The target is an IclR family transcriptional regulator from Marmoricola endophyticus: MDRAMVLLAAVAESSATDATAQILGERTGINRATVWRILTTLEAHDMVTRDARSGQWSIGAGAVRVARAAGLDALARSARQVLSRLSLQTGETAGFAALQGSTLTYLGEVVPPDSTIASWLGHPAPLHATSTGKAYLAMLPDEEVPALVGSDPVRFNDATVTDLSALRDELGRVRERGFAECRGEYDAAVWGVASPLLDNAGRPVAVLSVWGPVGRVSPARFEALGALTQDAARSLSWR

The starting binder is a 113-residue nanobody, numbered sequentially rather than by an antibody scheme: EVQLVESGGGVVQPGGSLRLSCVASRIGFNFHFVAWYRQTPGNQRDWLATITFNHIANYADSVKGRFTVSRDNAKNTVYLQMNSLRPEDTALYYCRDPILGYWGQGTLVTVSS

Predicted starting complex, target first:
């Protein structure tokens, strides 16, 4: 039994007005001196925090970081089944990307048999030059986009959109359509679509993508592939 | 932090060749994407070439056919082979990881007779 875990749960269940050390001690049956010692230990690790004026305890930033890490791991595991289905349905590579730190990174990938397209696992998504990156950017406030892509986005080829005004117009089309397209902006031979997974505040937390050779993944397929990535994103639950 | 380091600059005659190298200072850092730029005094840095982690390369029209970017992932090194050099290629040459935002300090190339 771990009294620290009992107290942490009690803090998590408390309202803003009933989370003093005295009240937590009464609710848990732990003496007040012990409650205070355990809570200050938890505070030293950012698991709880105390309002010095009211003496109220609440969940701290450290607990949020732990929950986010666990949520991403669980989401990545759940995504594996969804990616397998998506790759089978499309005959193409299916991918899952999410923030690893501050960088949108490919964390899951299912590749169809006989694919010659390189694996993206562990690599950052170029935000302006992939359907994955554009699906992510389109769901952010416009004012956040320039800081993420910079004033001179890198050119991968002649199809890469490096003008921020042109990129903003494309992101507008992504919002209207509900999914992003990539027409060789990173690799002229590889085209694709992607749809974002949003949290309850409407911010993007992950992206589901499908990509393949330009001969198989063409504009005629984009509407159907886009719908499939949207459905795949909806089948994953951010909880 | 990561410091990128260019080397291989120098003085050559028109029509000559040089090979530039780009390495990272930190053990364990692996390049994902690398771009080469050059800069003349009083001007902005000009993009020359980009190479991806899976060896896809692209070039500015001004150097296409004369310059070749390549990478050796075992040595974690990126190269810029510059052939048929011209006086207008005289510049300070930089490598960059354009996604993670790292720059080198630059290496000077002078093409003169």
């Amino acid at each position: 039994m771990d009294r620290a875990m009992v107290l942490l749960a009690a803090v998590a269940e408390s309202s803003a007005t009933d989370a003093t050390a005295q009240i937590l001690g009464e609710r848990t049956g732990i003496n007040r001196a012990t409650v205070w010692r355990i809570l200050t230990t938890l505070e030293a690790h950012d698991m709880v925090t105390r309002d010095a004026r009211s003496g109220q305890w609440s969940i701290g930033a450290g607990a949020v970081r732990v929950a986010r890490a666990a949520g991403l791991d669980a989401l990545a595991r759940s995504a594996r089944q969804v990616l397998s289905r998506l790759s089978l349905q499309t005959g193409e590579t299916a991918g899952f990307a999410a923030l690893q730190g501050s960088t949108l990174t490919y964390l899951g990938e299912v590749v169809p048999p006989d694919s010659t397209i390189a694996s993206w696992l562990g690599h950052p998504a170029p935000l302006h030059a992939t359907s994955t990156g554009k699906a992510y950017l389109a769901m952010l406030p416009d004012e956040e986009v320039p800081a993420l892509v910079g004033s001179d986005p890198v050119r991968f080829n002649d199809a890469t959109v490096t003008d921020l005004s042109a990129l903003r117009d494309e992101l507008g089309r992504v919002r209207e359509r509900g999914f992003a397209e990539c027409r060789g902006e990173y690799d002229a031979a590889v085209w694709g679509v992607a749809s974002p997974l949003l949290d309850n505040a409407g911010r993007p937390v992950a992206v589901l993508s499908v990509w393949g050779p330009v001969g198989r993944v063409s504009p005629a397929r984009f509407e159907a592939l886009g719908a499939l990535t949207q459905d795949a994103a909806r089948s994953l639950s951010w909880r | 932090e990561v410091q990128l380091v260019e080397s291989g600059g120098g003085v050559v005659q028109p029509g000559g060749s040089l090979r530039l190298s780009c390495v990272a200072s930190r053990i364990g850092f692996n390049f994902h994407f690398v771009a080469w730029y050059r800069q003349t005094p009083g001007n902005q840095r000009d993009w020359l070439a980009t190479i991806t982690f899976n060896h896809i390369a692209n070039y500015a029209d001004s150097v296409k056919g004369r310059f070749t970017v390549s990478r050796d992932n075992a040595k974690n090194t990126v190269y810029l082979q510059m052939n048929s050099l011209r006086p207008e290629d005289t510049a300070l040459y930089y490598c960059r990881d354009p996604i993670l935002g790292y720059w080198g300090q630059g290496t000077l190339v002078t093409v003169s007779s």

The site consists mostly of target loops. The binder's CDR1 meets target Trp120, His123, Pro124, Pro126 and Phe156. CDR2 shares part of that patch and reaches target Ala118, Arg155, Asn157, Tyr186 and Asp187, while CDR3 rests on target Pro124, Pro126 and Val154. All structures and binding outcomes here are computed, not measured. Each trial mutates the best design so far, called the incumbent.

True or false: with His32Phe, the binder no longer binds as well as the incumbent? True, it is predicted to bind far less well. The binder's His32, in CDR1, hydrogen-bonds to target His123 and lies against His123 and Pro124. Phenylalanine cannot make that bond, which may matter, but the variant has no reliable pose to inspect.

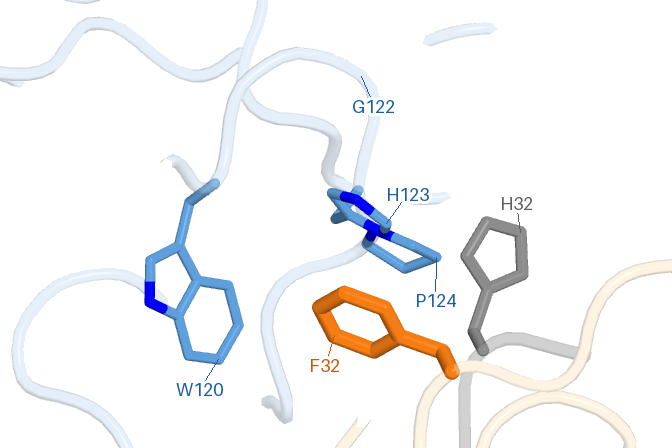
His32Phe beside target His123 and Pro124, with the old side chain gray, the new one orange and target residues blue. Throughout, dashed lines are the polar contacts of just the one model drawn; only those that persist from model to model count as bonds in the text.

Is the Ile99Tyr variant a poorer binder than the incumbent? No, it is predicted to be far better, and it becomes the incumbent. In CDR3, isoleucine touches target Pro124 and Pro126. Tyrosine gives up Pro126 but lies against Thr103, Pro124, Ala125 and Leu127, and hydrogen-bonds to the backbones of Leu104 and Ala125. Its longer reach and polar tip probably help. Elsewhere, binder Tyr37 gains a bond to the target's Arg155 backbone, and binder Trp47 and Arg96 reach target Asn157 and Val154 respectively, though binder Asn58 stops packing against target Phe156.

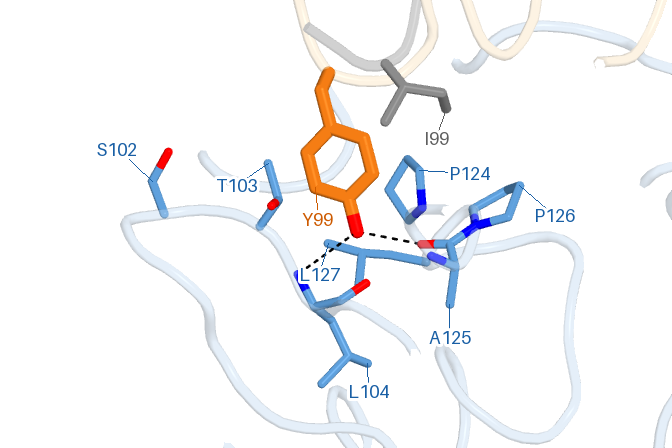
Ile99Tyr among target Thr103, Leu104 and Pro124 through Leu127.

After His32Gln + Thr50Ile + Arg96Ile, does binding go down? Yes, predicted binding falls sharply. In the incumbent, these binder residues hydrogen-bond to target His123, the Arg155 backbone and the Asp152 backbone respectively. Isoleucine side chains offer no such bonds, but the variant cannot be placed with confidence, and no single mutation can be blamed.

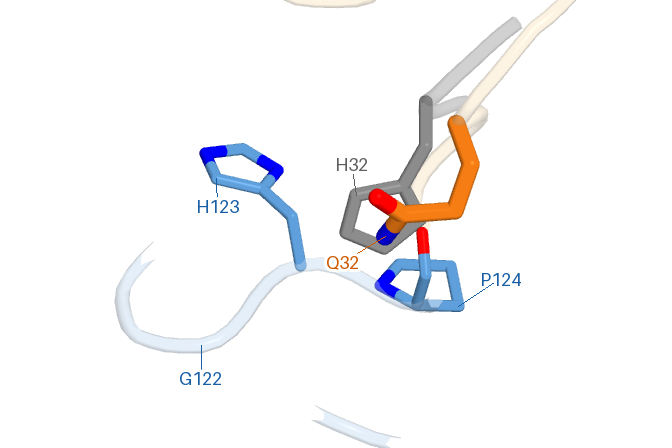
His32Gln near target His123 and Pro124, with the variant laid onto the incumbent's pose.

Suppose someone swaps in Tyr99Val. Is that an upgrade? No, it is a large predicted downgrade. Of the tyrosine's target partners, valine keeps only Pro124, and the recently gained contacts of binder Tyr37, Trp47 and Arg96 disappear. Valine seems too short to span this surface, and it has no hydroxyl to offer the backbone.

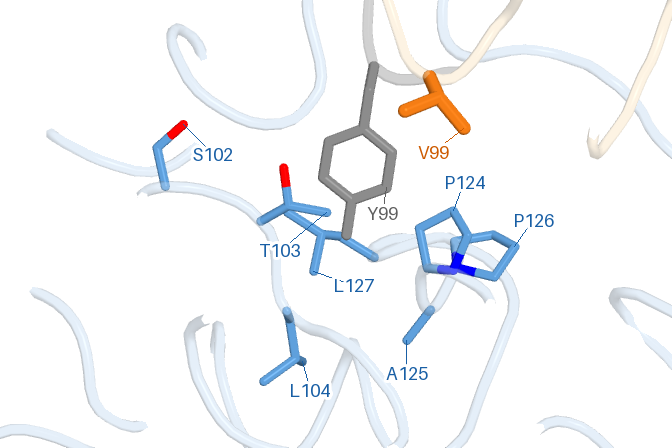
Tyr99Val with target Thr103, Leu104 and Pro124 through Leu127.

Is it true that His32Phe, now alongside binder Tyr99, binds less well than the incumbent? Yes, far less well in the prediction. This time there is a pose to read: phenylalanine still lies against target His123 and Pro124, but the hydrogen bond to His123 is gone. A ring alone apparently cannot replace histidine's polar nitrogens.

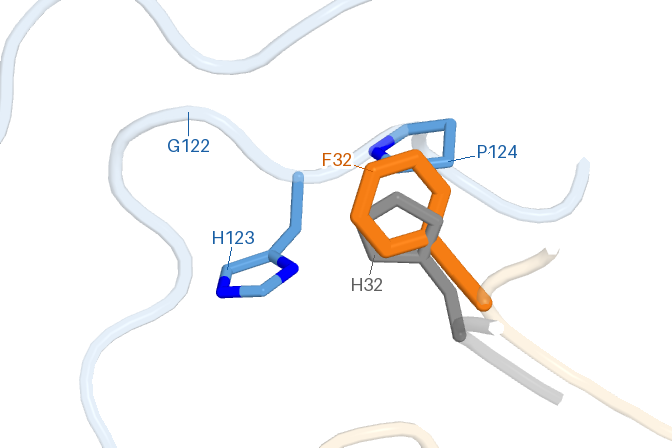
His32Phe next to target Gly122, His123 and Pro124.

Does His32Ile + Phe33Ile + Tyr99Leu make a poorer binder? Yes, a much poorer one is predicted, with no dependable pose. The incumbent's Phe33, in CDR1, nestles against target Trp120, Pro126 and Phe156, while its His32 and Tyr99 supply hydrogen bonds. Branched aliphatic side chains provide neither flat rings nor polar groups, though these losses cannot be weighed separately.

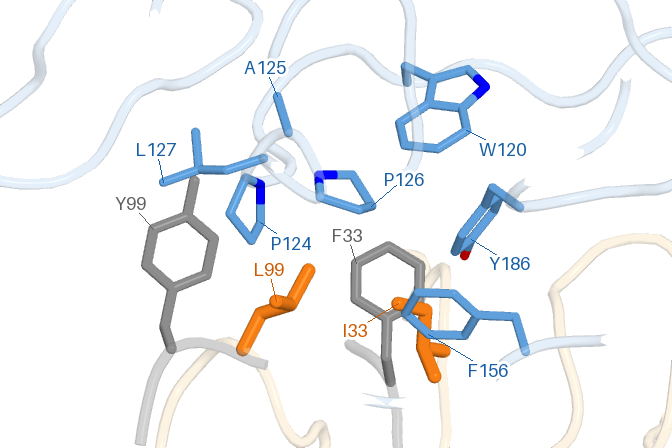
Tyr99Leu and Phe33Ile with target Trp120, Pro124, Pro126 and Phe156.

Does binding drop after Phe33Pro? Yes, computed binding drops steeply. Proline keeps target Phe156 and meets Tyr186, but loses Trp120 and Pro126. Binder His32 also leaves target His123, which binder Phe31 now touches; binder Tyr99 loses target Thr103; and binder Asp61 nears the like-charged target Asp158. The phenyl ring may both fill this hydrophobic patch and help seat the neighboring residues.

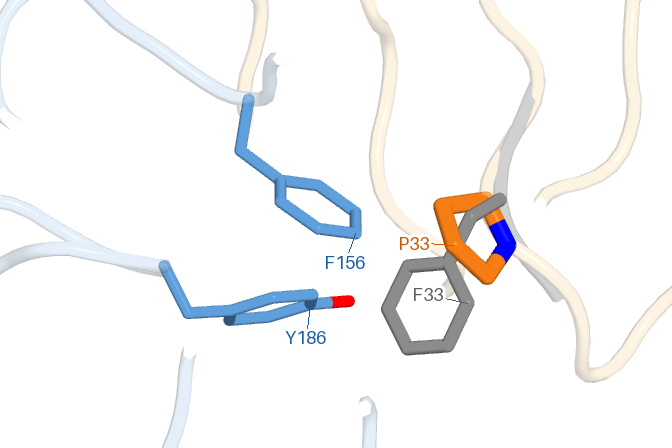
Phe33Pro near target Phe156 and Tyr186, with the old binder laid onto the new pose.

Would swapping in Phe33Ser + Asn54Leu + Pro98Ile be an upgrade? No, the prediction is a severe downgrade. In the incumbent, Asn54 of CDR2 touches target Ala118, and Pro98 of CDR3 rests on target Val154 and Phe156. A small, polar serine is unlikely to replace the packing of binder Phe33, but with combined mutations and no trustworthy pose, the cause stays open.

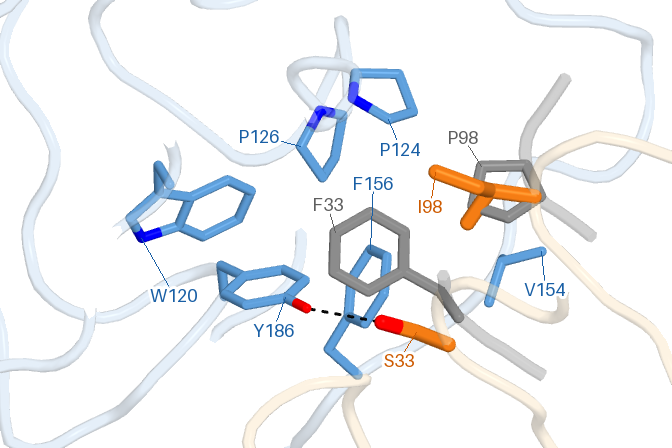
Phe33Ser and Pro98Ile with target Trp120, Pro126, Val154 and Phe156.

True or false: Thr50Ala + Thr52Trp + Asn58Tyr binds less well than the incumbent? True, by a wide predicted margin. In CDR2, Thr50 and Asn58 hydrogen-bond to the target backbone at Arg155 and Phe156 respectively, while Thr52 only grazes target Tyr186. Alanine removes a hydroxyl and the large rings could crowd this stretch, although the variant's placement is too uncertain to tell.

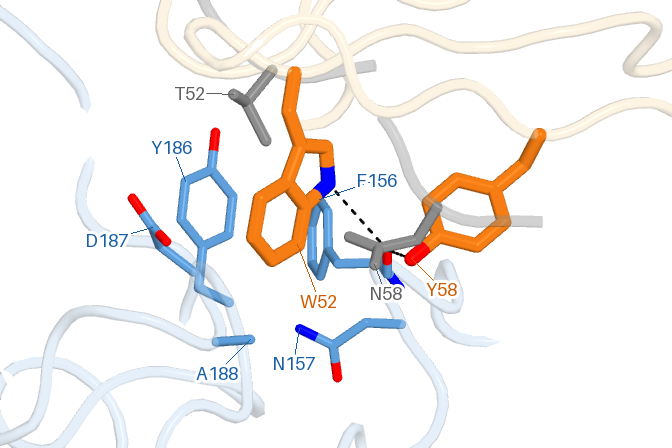
Thr52Trp and Asn58Tyr with target Phe156, Asn157, Tyr186 and Asp187.

Is the Arg96Gly variant a poorer binder? Yes, it is modelled as far poorer. The binder's Arg96, in CDR3, hydrogen-bonds to the backbone of target Asp152 and leans on Val154. Glycine makes no lasting target contact, and the nanobody sits differently, suggesting that the long arginine helps fix its orientation.

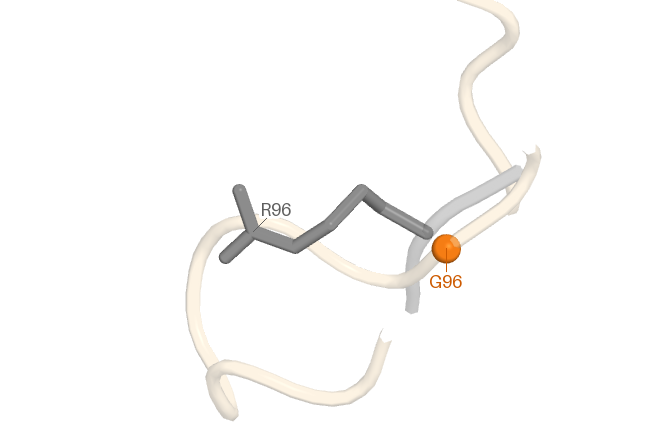
Arg96Gly, with the old binder laid onto the new pose and no target residue close enough to draw.

After Phe53Leu, does binding go down? Yes, it is expected to fall a long way. The binder's Phe53, in CDR2, lies against target Ser119, Trp120 and His123. Leucine is hydrophobic too, but may fit those aromatic neighbors less well than a flat ring. No convincing pose emerges to check that idea.

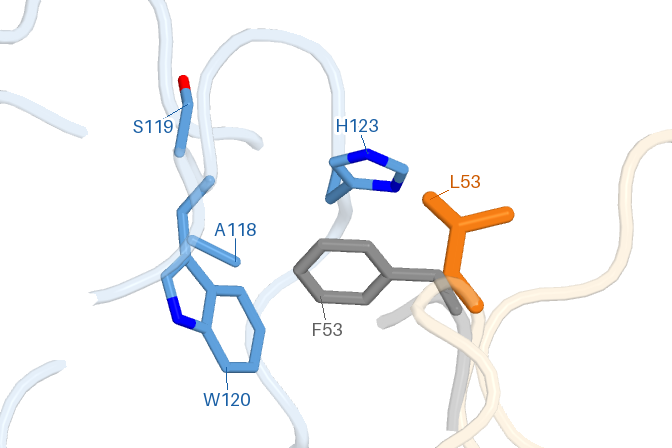
Phe53Leu near target Ser119, Trp120 and His123, with the variant laid onto the incumbent's pose.

Suppose the binder takes Phe33Tyr + Phe53Arg + Arg96Asn. Is that an upgrade? No, it is a major computed downgrade, without a settled pose. The mutations add a hydroxyl and a charge where the incumbent's phenyl rings meet target Trp120, and shorten the side chain that reaches target Asp152. Any of these could contribute.

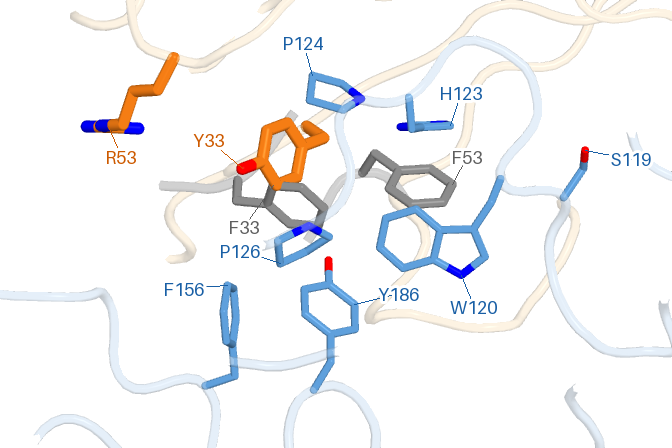
Phe33Tyr and Phe53Arg with target Trp120, His123, Pro126 and Phe156.

Is it true that Phe53Tyr binds less well than the incumbent? Yes, it is predicted to bind much less well. Tyrosine stays against target Trp120 and His123, and trades packing on Ser119 for a hydrogen bond to its backbone. Binder Asp61 again approaches target Asp158. These contacts do not readily explain so large a loss, a reminder that an added hydrogen bond guarantees nothing.

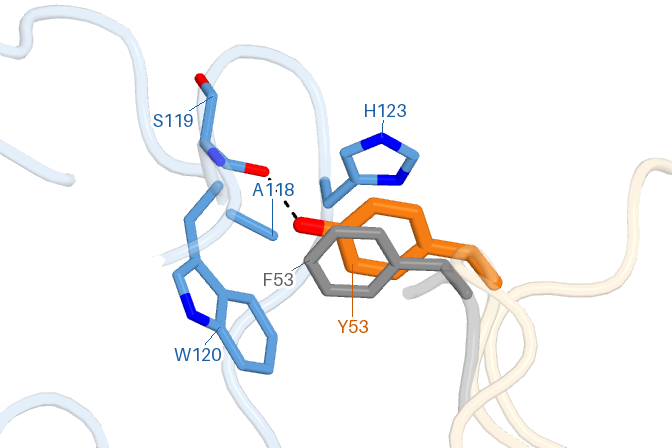
Phe53Tyr beside target Ala118, Ser119, Trp120 and His123.

Is the His32Thr variant a poorer binder? Yes, far poorer by prediction. Threonine keeps target Pro124 but loses His123 entirely, while binder Pro98 and Tyr99 part from target Phe156 and Leu127 respectively. Polarity alone seems insufficient here, since the side chain must also reach its partner.

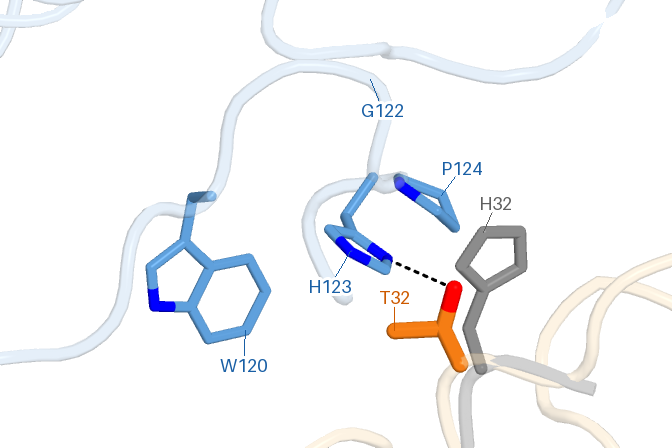
His32Thr with target Trp120, Gly122, His123 and Pro124.

Does binding decline with Ile56Ala + Arg96Pro + Pro98Gly? Yes, modelled binding declines greatly, and no reliable pose results. The incumbent's Ile56, in CDR2, merely brushes target Asp187, whereas its Arg96 and Pro98 both rest on target Val154. Losing the arginine is a plausible cause, given the Arg96Gly trial, but moving a proline could also reshape CDR3.

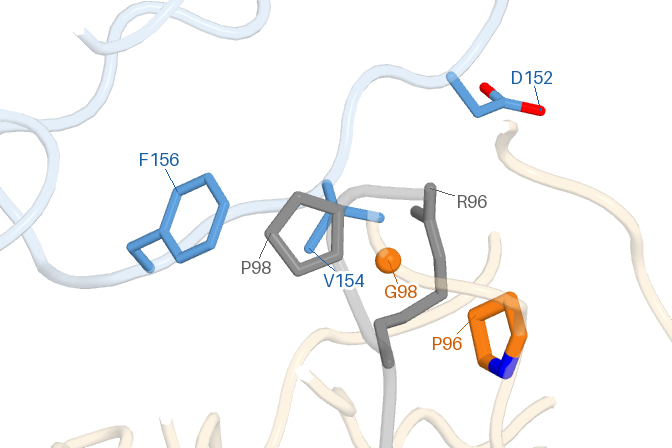
Pro98Gly and Arg96Pro with target Asp152, Val154 and Phe156.

Suppose someone swaps in Thr52Leu + Pro98Gly + Tyr99Ile. Is that an upgrade? Yes, it is a predicted upgrade, and all three mutations pass into the new incumbent. Where threonine grazes only target Tyr186, leucine also brushes Phe156 and Asp187. Glycine keeps just a light touch on proline's partners, target Val154 and Phe156. Isoleucine returns to target Pro124 and Pro126, giving up tyrosine's backbone bonds.

Binder Asn58 gains a hydrogen bond to the backbone of target Tyr186, and binder Asp61 nears target Asp158, so that pairing of like charges is evidently tolerable. A more flexible CDR3 and a larger hydrophobic residue in CDR2 might let the binder settle better, but the contacts explain the gain poorly, and no mutation can be credited alone.

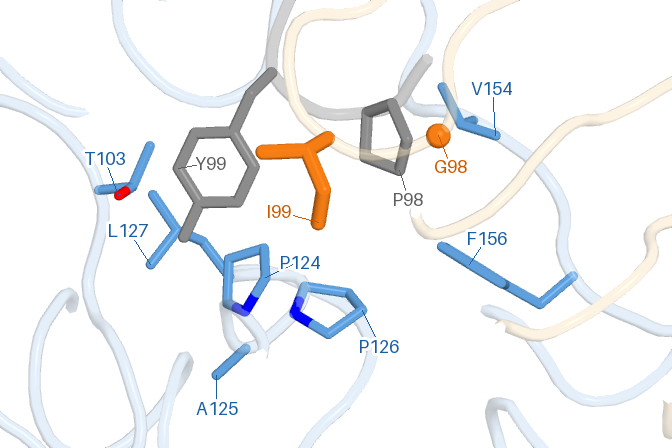
Tyr99Ile and Pro98Gly with target Pro124, Pro126, Val154 and Phe156.

True or false: with His32Phe, this new incumbent no longer binds as well? True, predicted binding is far weaker. Phenylalanine again preserves the packing against target His123 and Pro124 without the hydrogen bond, and binder Asn58 loses its bond to the target's Tyr186 backbone. The preference for histidine thus holds in each background tried.

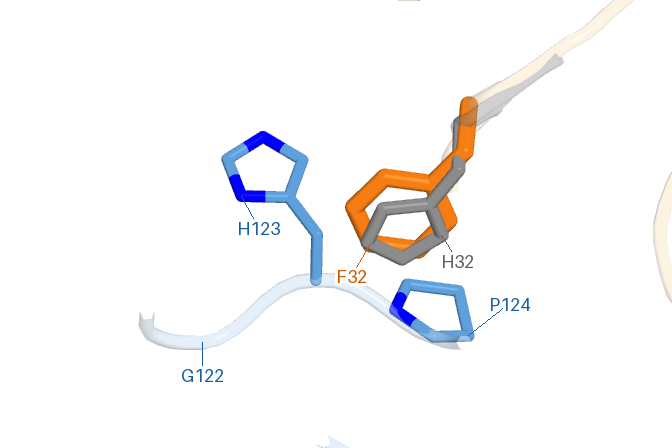
His32Phe alongside target Gly122, His123 and Pro124.

The best design overall is the Thr52Leu + Pro98Gly + Tyr99Ile variant, which has a confidently modelled interface and is predicted to bind far better than the start. Because position 99 is back to isoleucine, it differs from the start only by Thr52Leu + Pro98Gly.

Its sequence is: EVQLVESGGGVVQPGGSLRLSCVASRIGFNFHFVAWYRQTPGNQRDWLATILFNHIANYADSVKGRFTVSRDNAKNTVYLQMNSLRPEDTALYYCRDGILGYWGQGTLVTVSS

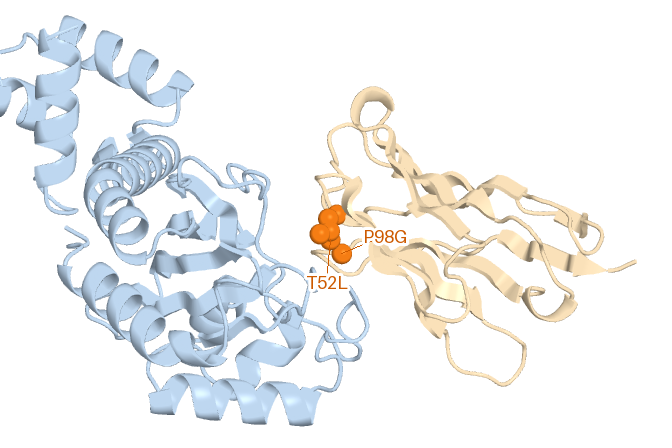
The whole final complex, with the target pale blue, the binder pale orange and the side chains that differ from the start as orange spheres.

Against this target, the predictions favor aromatic packing around Trp120 and His123, together with hydrogen bonds to the loop backbone from Asp152 to Phe156. On the binder, that means histidine at 32, able to bond to target His123, and phenylalanine at 33 and 53. Binder Tyr37, Trp47 and Thr50 bond to the backbone of target Arg155, Asn58 to those of target Phe156 and Tyr186, and Arg96 to that of target Asp152. Among these backbone partners, only Arg96 is tested alone.

Binder position 99 favors a sizeable side chain against target Pro124, with the choice depending on its company. Tyrosine is preferred alongside Thr52 and Pro98, yet Leu52, Gly98 and Ile99 are predicted to do better still as a set. The predictions argue against phenylalanine or threonine at 32, proline at 33, leucine or tyrosine at 53, glycine at 96 and valine at 99, even where the swap looks conservative.